User: A tryptophan ends the chain of my target, an ATP-grasp domain-containing protein from Actinomycetota. How does this 70-residue minibinder sit against it?

Target: MSDPIVTLATSKDLPKLDVDEAGLPDALRERHIEPRIVAWNDPDYDWNDAGVVVVRSVRDYGRDPQAFISWARSVPRILNHADIMAWNSDKHYLRELEAAGLPTIPTTWLEPEENLTKHQVHTRFPAHGDFVVKPAVSSGGRGTGRYTATDPASRSQAILHAQHELAKGRSVMVQRYLENIDRTGEVSLIFLNGLASYRVEKAPLLHPRFRSADQIQEEVVSVSEARESEWRWGERVRNVLHGLIREHTGRDHLLLFNRVDIVPAAPGDPNEFYVMEISLIDGSLYLSLDESHLNRFADAIAVRTAW

Starting binder: SEREELKREGGEIFRQLAAVYMKATQTDREELNVAMTKLVKIVSESKDPEEIREAYKGMRKQIKYFRKKQ

A model of the two together, with the target as the first chain:
Amino acid sequence: MSDPIVTLATSKDLPKLDVDEAGLPDALRERHIEPRIVAWNDPDYDWNDAGVVVVRSVRDYGRDPQAFISWARSVPRILNHADIMAWNSDKHYLRELEAAGLPTIPTTWLEPEENLTKHQVHTRFPAHGDFVVKPAVSSGGRGTGRYTATDPASRSQAILHAQHELAKGRSVMVQRYLENIDRTGEVSLIFLNGLASYRVEKAPLLHPRFRSADQIQEEVVSVSEARESEWRWGERVRNVLHGLIREHTGRDHLLLFNRVDIVPAAPGDPNEFYVMEISLIDGSLYLSLDESHLNRFADAIAVRTAW
Amino acid sequence: SEREELKREGGEIFRQLAAVYMKATQTDREELNVAMTKLVKIVSESKDPEEIREAYKGMRKQIKYFRKKQ
């Protein structure tokens, strides 16, 4: 009897997966699963005979998100579900989370069809504090910049950044920077097959204010135990996600994985946390940070291959 | 094929489990996960179709129980 196949979808420039995921093939072999590593846009691979396709190291999907989603929809057994990834690939999903009652980081949306002038872009920025400019479709924080509202040079850079993205036909997010992040960092809560699994604490990355939009810094990350309030909040997010998945797909789909990125609110804020991001496509699961993370994810995959 | 029928039956059970699982509390999901892990082990390792069918029967009972709680 042959072992079930799992195809780990990757990008052409990561033929052995991202370094965080490098241990996954051996972990699958230990579970009597035949792993394959294939770039999502490999023209010679038969995706109809790929077993269960697990999407992880597709760091390049943001370069051509339409081609990526079209590919995902063509794959018979893909995790996460292609329509869920289509929804998640565009950060406009944050509007739906907010409408469902989850606090999200306050965002002003700039759309290319608005044909905004330089002045109109400028007036959309906060008057005070720091703010972030980033495209609505991206991966790994690419194209994100932090700017200071009261610094004329910084505002000029932010205008150029937003205009550049809009000229490419990309929607742009303008968010207040929650300065409490510089003190607390961010928290990632990882769910596997709908089960709360582990927590990762991340040091603040968007510091100082002179960073360019093209800079990507390596995350400083540690494992720590979640507080009850963090897991309670993560459970709220999971319940909202379930509802939205049903709305978008017409069915209940169990996510193989989801990462919920949250930021603690400042003292006195009516909210305890804000949702920064939900990662359902290729966001790091920090598998190399702790051996138990890798084992839990491999176990989660194994559940999906038994049928 | 008996093997193909067992695989189809298991796939249907998993779809039913996923629907219950998504609506369950965290505590109930943890209990269901233990049962699911045991089922997957039996399905993956057993050479006896009747052992697999008995495991499916047990999982259906658990699905029914948790569905009633919702």

Reply: The structures and binding effects here are all predictions, with no binder made or assayed. That tryptophan, Trp307, meets side chains from all three binder helices. The site also includes the target's strand and loop residues around Gly194, helices carrying Arg238 and Val303, and a loop bearing Leu254. Each round is compared with the template, meaning the best design so far.

User: What does L39E do in binder helix 2?

Reply: It is predicted to destabilize the complex severely. Leu39 rests against the target's Trp307, and with glutamate there the binder has no reliable placement. A carboxylate is probably a poor substitute for hydrocarbon beside the indole ring.

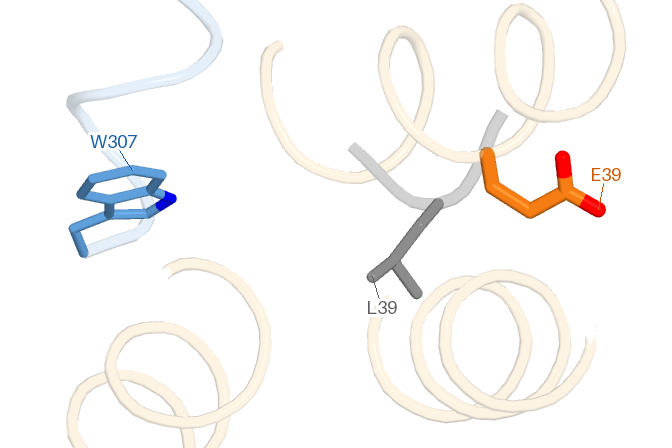
L39E beside target Trp307, with the old side chain gray, the new one orange and target residues blue. Throughout, dashed lines are the polar contacts of just the one model drawn; some don't hold up in repeat predictions, and the text doesn't count them.

User: And R29E, on the same helix?

Reply: A large predicted loss. Arg29 hydrogen-bonds to the target's Gly194 backbone, forms a salt bridge with Glu235 and lies against Arg238 despite their like charges. The glutamate variant yields no trustworthy pose, plausibly because it cannot donate that hydrogen bond and would repel Glu235.

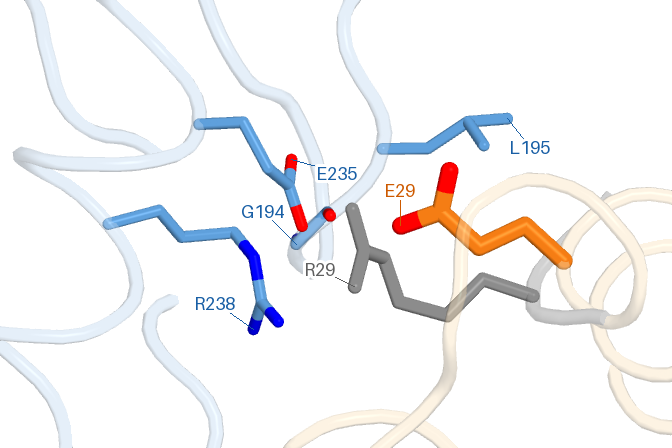
R29E laid onto the template's pose, near target Gly194, Glu235 and Arg238.

User: How does L39K fare?

Reply: Computed binding drops sharply. Leucine's contact with the target's Trp307 gives way to an uncertain binding mode. Since both charges do badly, the position seems to need a nonpolar side chain.

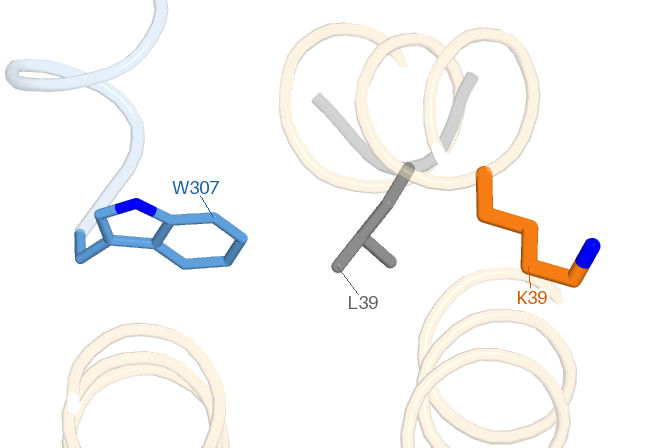
L39K laid onto the template's pose, beside target Trp307.

User: What about R29Y?

Reply: It is expected to hurt. Tyrosine leans on the target's Leu195 but gives up arginine's hydrogen bond and salt bridge. Nearby contacts rearrange too, with binder Met22 leaving target His253. The new packing apparently cannot replace the polar links.

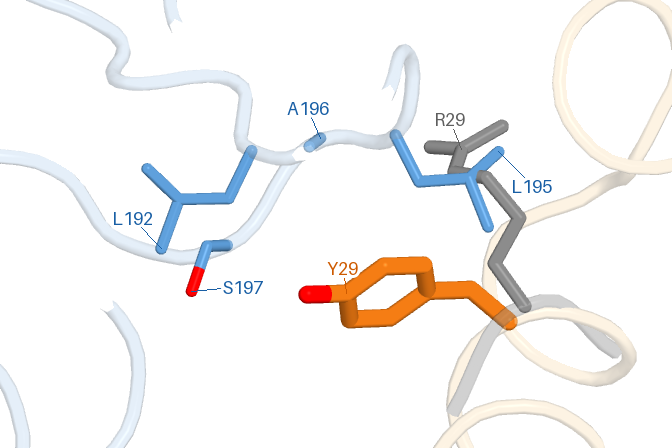
R29Y with the old binder laid onto the new pose, near target Leu192, Leu195 and Ala196.

User: What happens with R3H in helix 1?

Reply: Computed binding is about the same. Arg3 touches the target's Met1, while histidine finds no lasting partner, suggesting that this contact contributes little. The template stays.

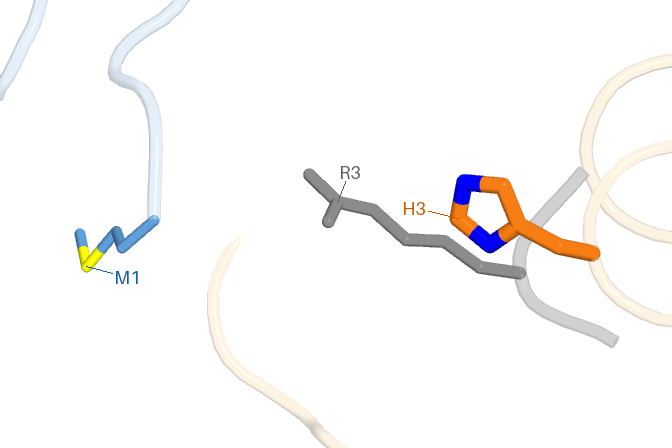
R3H near target Met1.

User: And Y21A, further along that helix?

Reply: A predicted loss. Tyr21 lies against the target's loop residues Asn193, Gly194 and Leu254, whereas alanine only grazes Arg238. Removing the ring probably leaves the space between those loops unfilled.

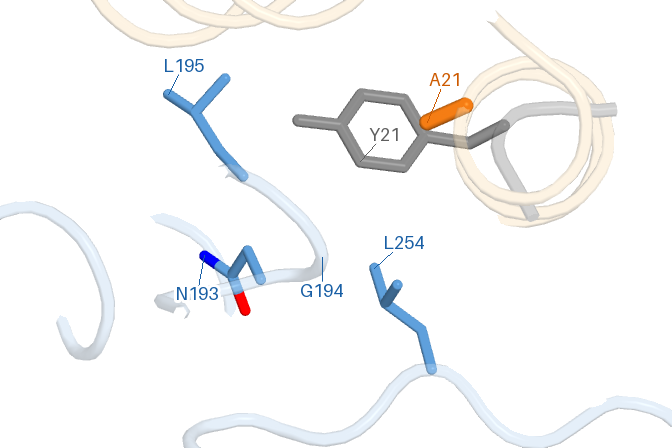
Y21A near target Asn193, Gly194 and Leu254.

User: What does V43A do in helix 2?

Reply: The prediction is essentially unchanged, so the edit is not kept. Valine skims the target's Ala306 and Trp307, and alanine settles against Trp307. Either small nonpolar group appears to fit.

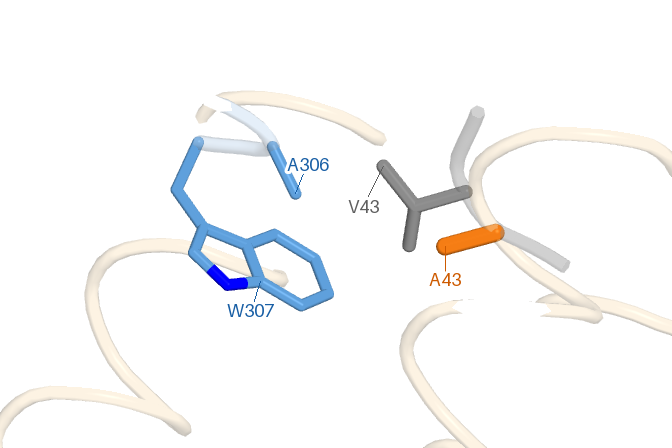
V43A beside target Ala306 and Trp307.

User: How about R3W?

Reply: It is expected to be neutral. The contact with the target's Met1 disappears, and the large ring makes no consistent one in its place.

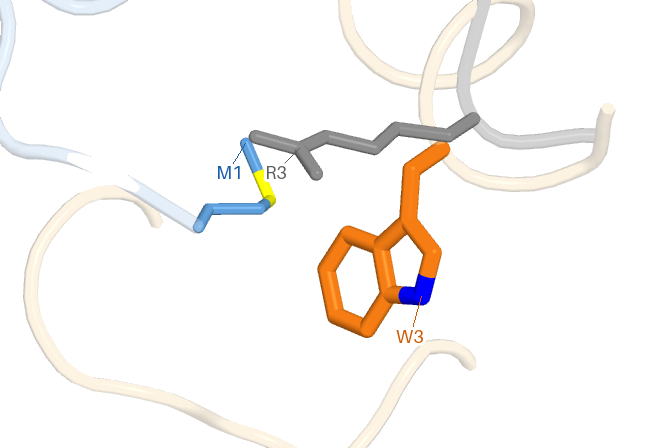
R3W near target Met1.

User: And G10T in helix 1?

Reply: It is predicted to destabilize the complex greatly. Gly10 just brushes the target's Trp307, and the threonine variant cannot be placed with confidence. Glycine may leave room for the indole that a branched side chain would take away.

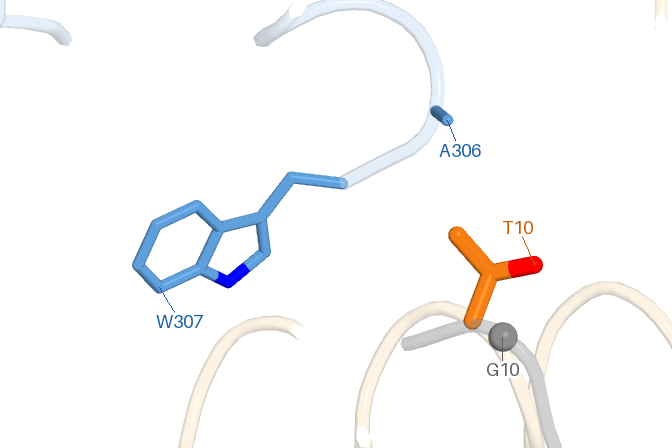
G10T beside target Ala306 and Trp307.

User: What comes of R29W?

Reply: Computed binding goes down. Tryptophan spreads over the target's Phe191, Gly194, Leu195, Ala196 and Arg238, but the hydrogen bond and salt bridge are gone, and binder Met22 loses target His253 and Leu254. As with tyrosine, aromatic surface seems worth less here than arginine's polar interactions.

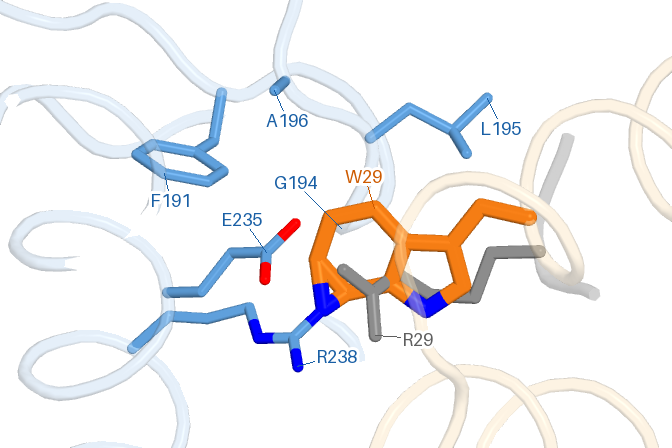
R29W among target Phe191, Leu195, Glu235 and Arg238.

User: And R3K?

Reply: No real change is predicted. Lysine keeps the positive charge but hardly reaches the target's Met1. With histidine and tryptophan also neutral, binder position 3 looks tolerant, and arginine stays.

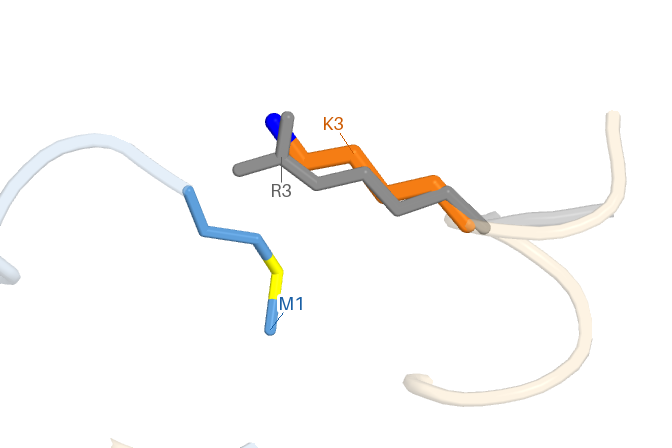
R3K near target Met1.

User: What does Y21E do?

Reply: It is expected to hurt badly. Tyrosine's packing on the target's Asn193, Gly194 and Leu254 is replaced by no dependable pose. Alanine already suggests the ring matters, and a charge beside Leu254 may add a further cost.

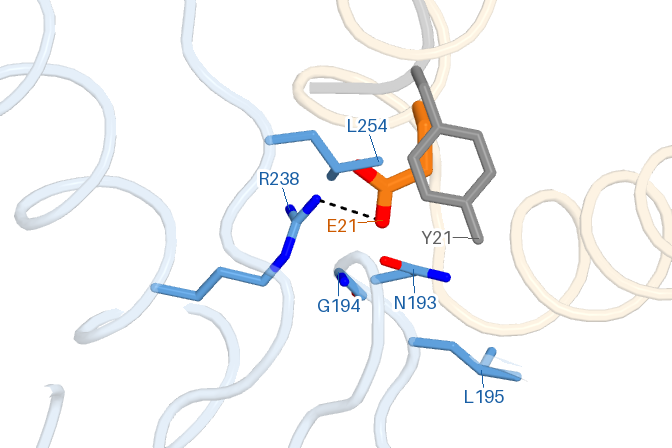
Y21E near target Asn193, Gly194, Arg238 and Leu254.

User: How does L39Y compare with the template?

Reply: A large predicted loss. Where leucine meets the target's Trp307, tyrosine leaves the binder's placement unresolved. Taken with the charged variants, this suggests the spot needs a side chain both nonpolar and modest in size.

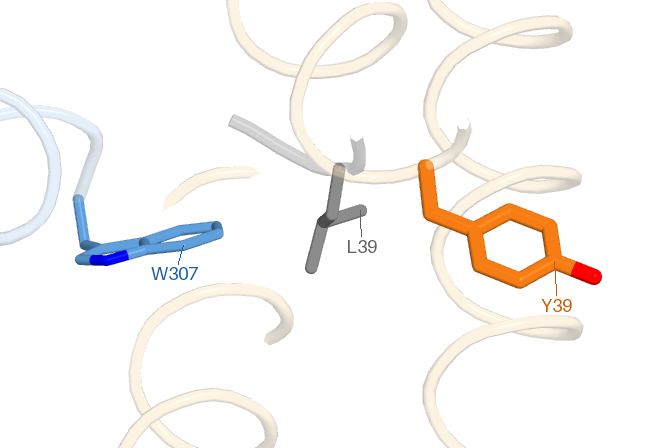
L39Y laid onto the template's pose, beside target Trp307.

User: What about S44L in helix 2?

Reply: It is predicted to stabilize the complex greatly, and this variant becomes the template. Serine has no regular partner, while leucine reaches the target's Pro4 and Ile33, probably covering a hydrophobic patch. The pose also shifts: binder Ala18 and Met36 gain target Trp307, and binder Phe14 trades target Arg304 for Ala306, while contacts with target Gly194 and His242 loosen. Some of the benefit may come from that repositioning.

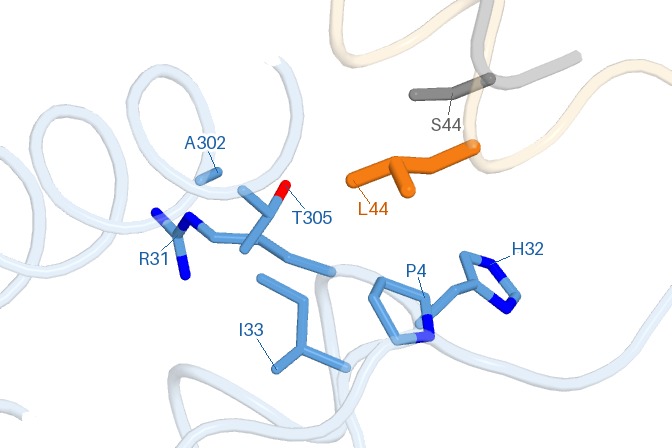
S44L near target Pro4, His32 and Ile33.

User: And L17W in helix 1, on that template?

Reply: A predicted gain, carried forward alongside S44L. Leu17 makes no sustained contact, but tryptophan reaches the target's Val303. Binder Lys7 and Leu39 also pick up target Trp307 as binder Ala18 leaves it, and Phe14 returns from target Ala306 to Arg304. The larger ring likely spans a gap that leucine cannot.

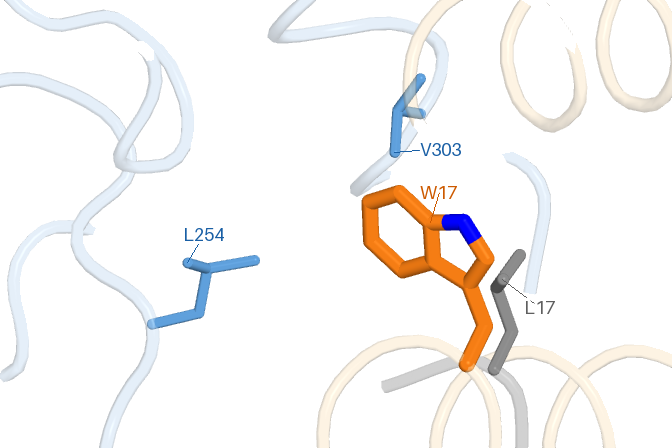
L17W near target Leu254 and Val303.

User: What does L44K do?

Reply: Computed binding goes down, so leucine stays. In the template, Leu44 nestles against the target's Pro4, Ile33 and Ala306; lysine instead hydrogen-bonds to the backbone of its Arg31. Binder Trp17, Thr37 and Val40 also lose target Val303, Asp299 and Ala302, respectively. The hydrogen bond apparently does not repay the lost packing.

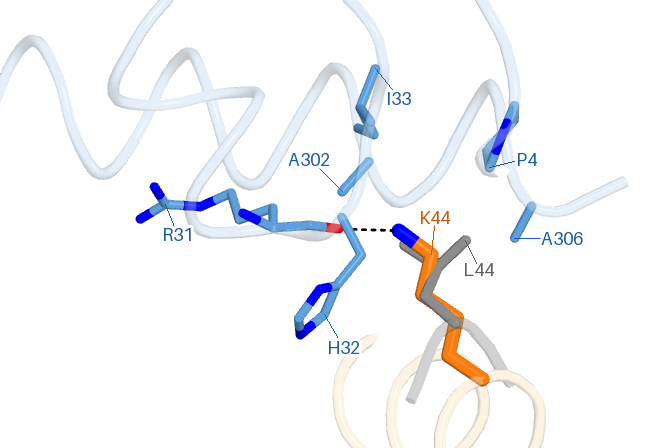
L44K near target Pro4, Arg31, Ile33 and Ala306.

User: Which design ranks highest overall?

Reply: The L17W/S44L variant, with a confidently modelled interface and far better predicted binding than the start.

Its sequence: SEREELKREGGEIFRQWAAVYMKATQTDREELNVAMTKLVKIVLESKDPEEIREAYKGMRKQIKYFRKKQ

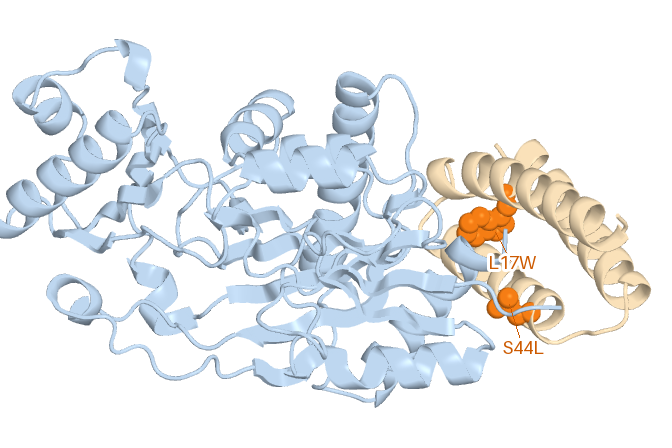
The whole final complex, target pale blue and binder pale orange, with the L17W/S44L side chains as orange spheres.

User: So what does this target want from a binder?

Reply: The predictions favor a hydrophobic side chain such as leucine at binder position 44, against the target's Pro4, Ile33 and Ala306, and tryptophan at 17, reaching target Val303. Around the target's Trp307, they favor keeping binder Leu39 for nonpolar packing and Gly10, probably for room. Binder Phe14, Val40 and Tyr56 also touch that tryptophan, though no round probes them.

Across the site, they favor binder Arg29 for its links to target Gly194 and Glu235, and binder Tyr21, which in the final model covers target Leu254 and hydrogen-bonds to the Asn193 backbone. Binder position 3 tolerates varied side chains, and 43 accepts valine or alanine.

They disfavor charge or tyrosine at binder position 39, threonine at 10, alanine or glutamate at 21, acidic or aromatic replacements at 29, and serine or lysine at 44.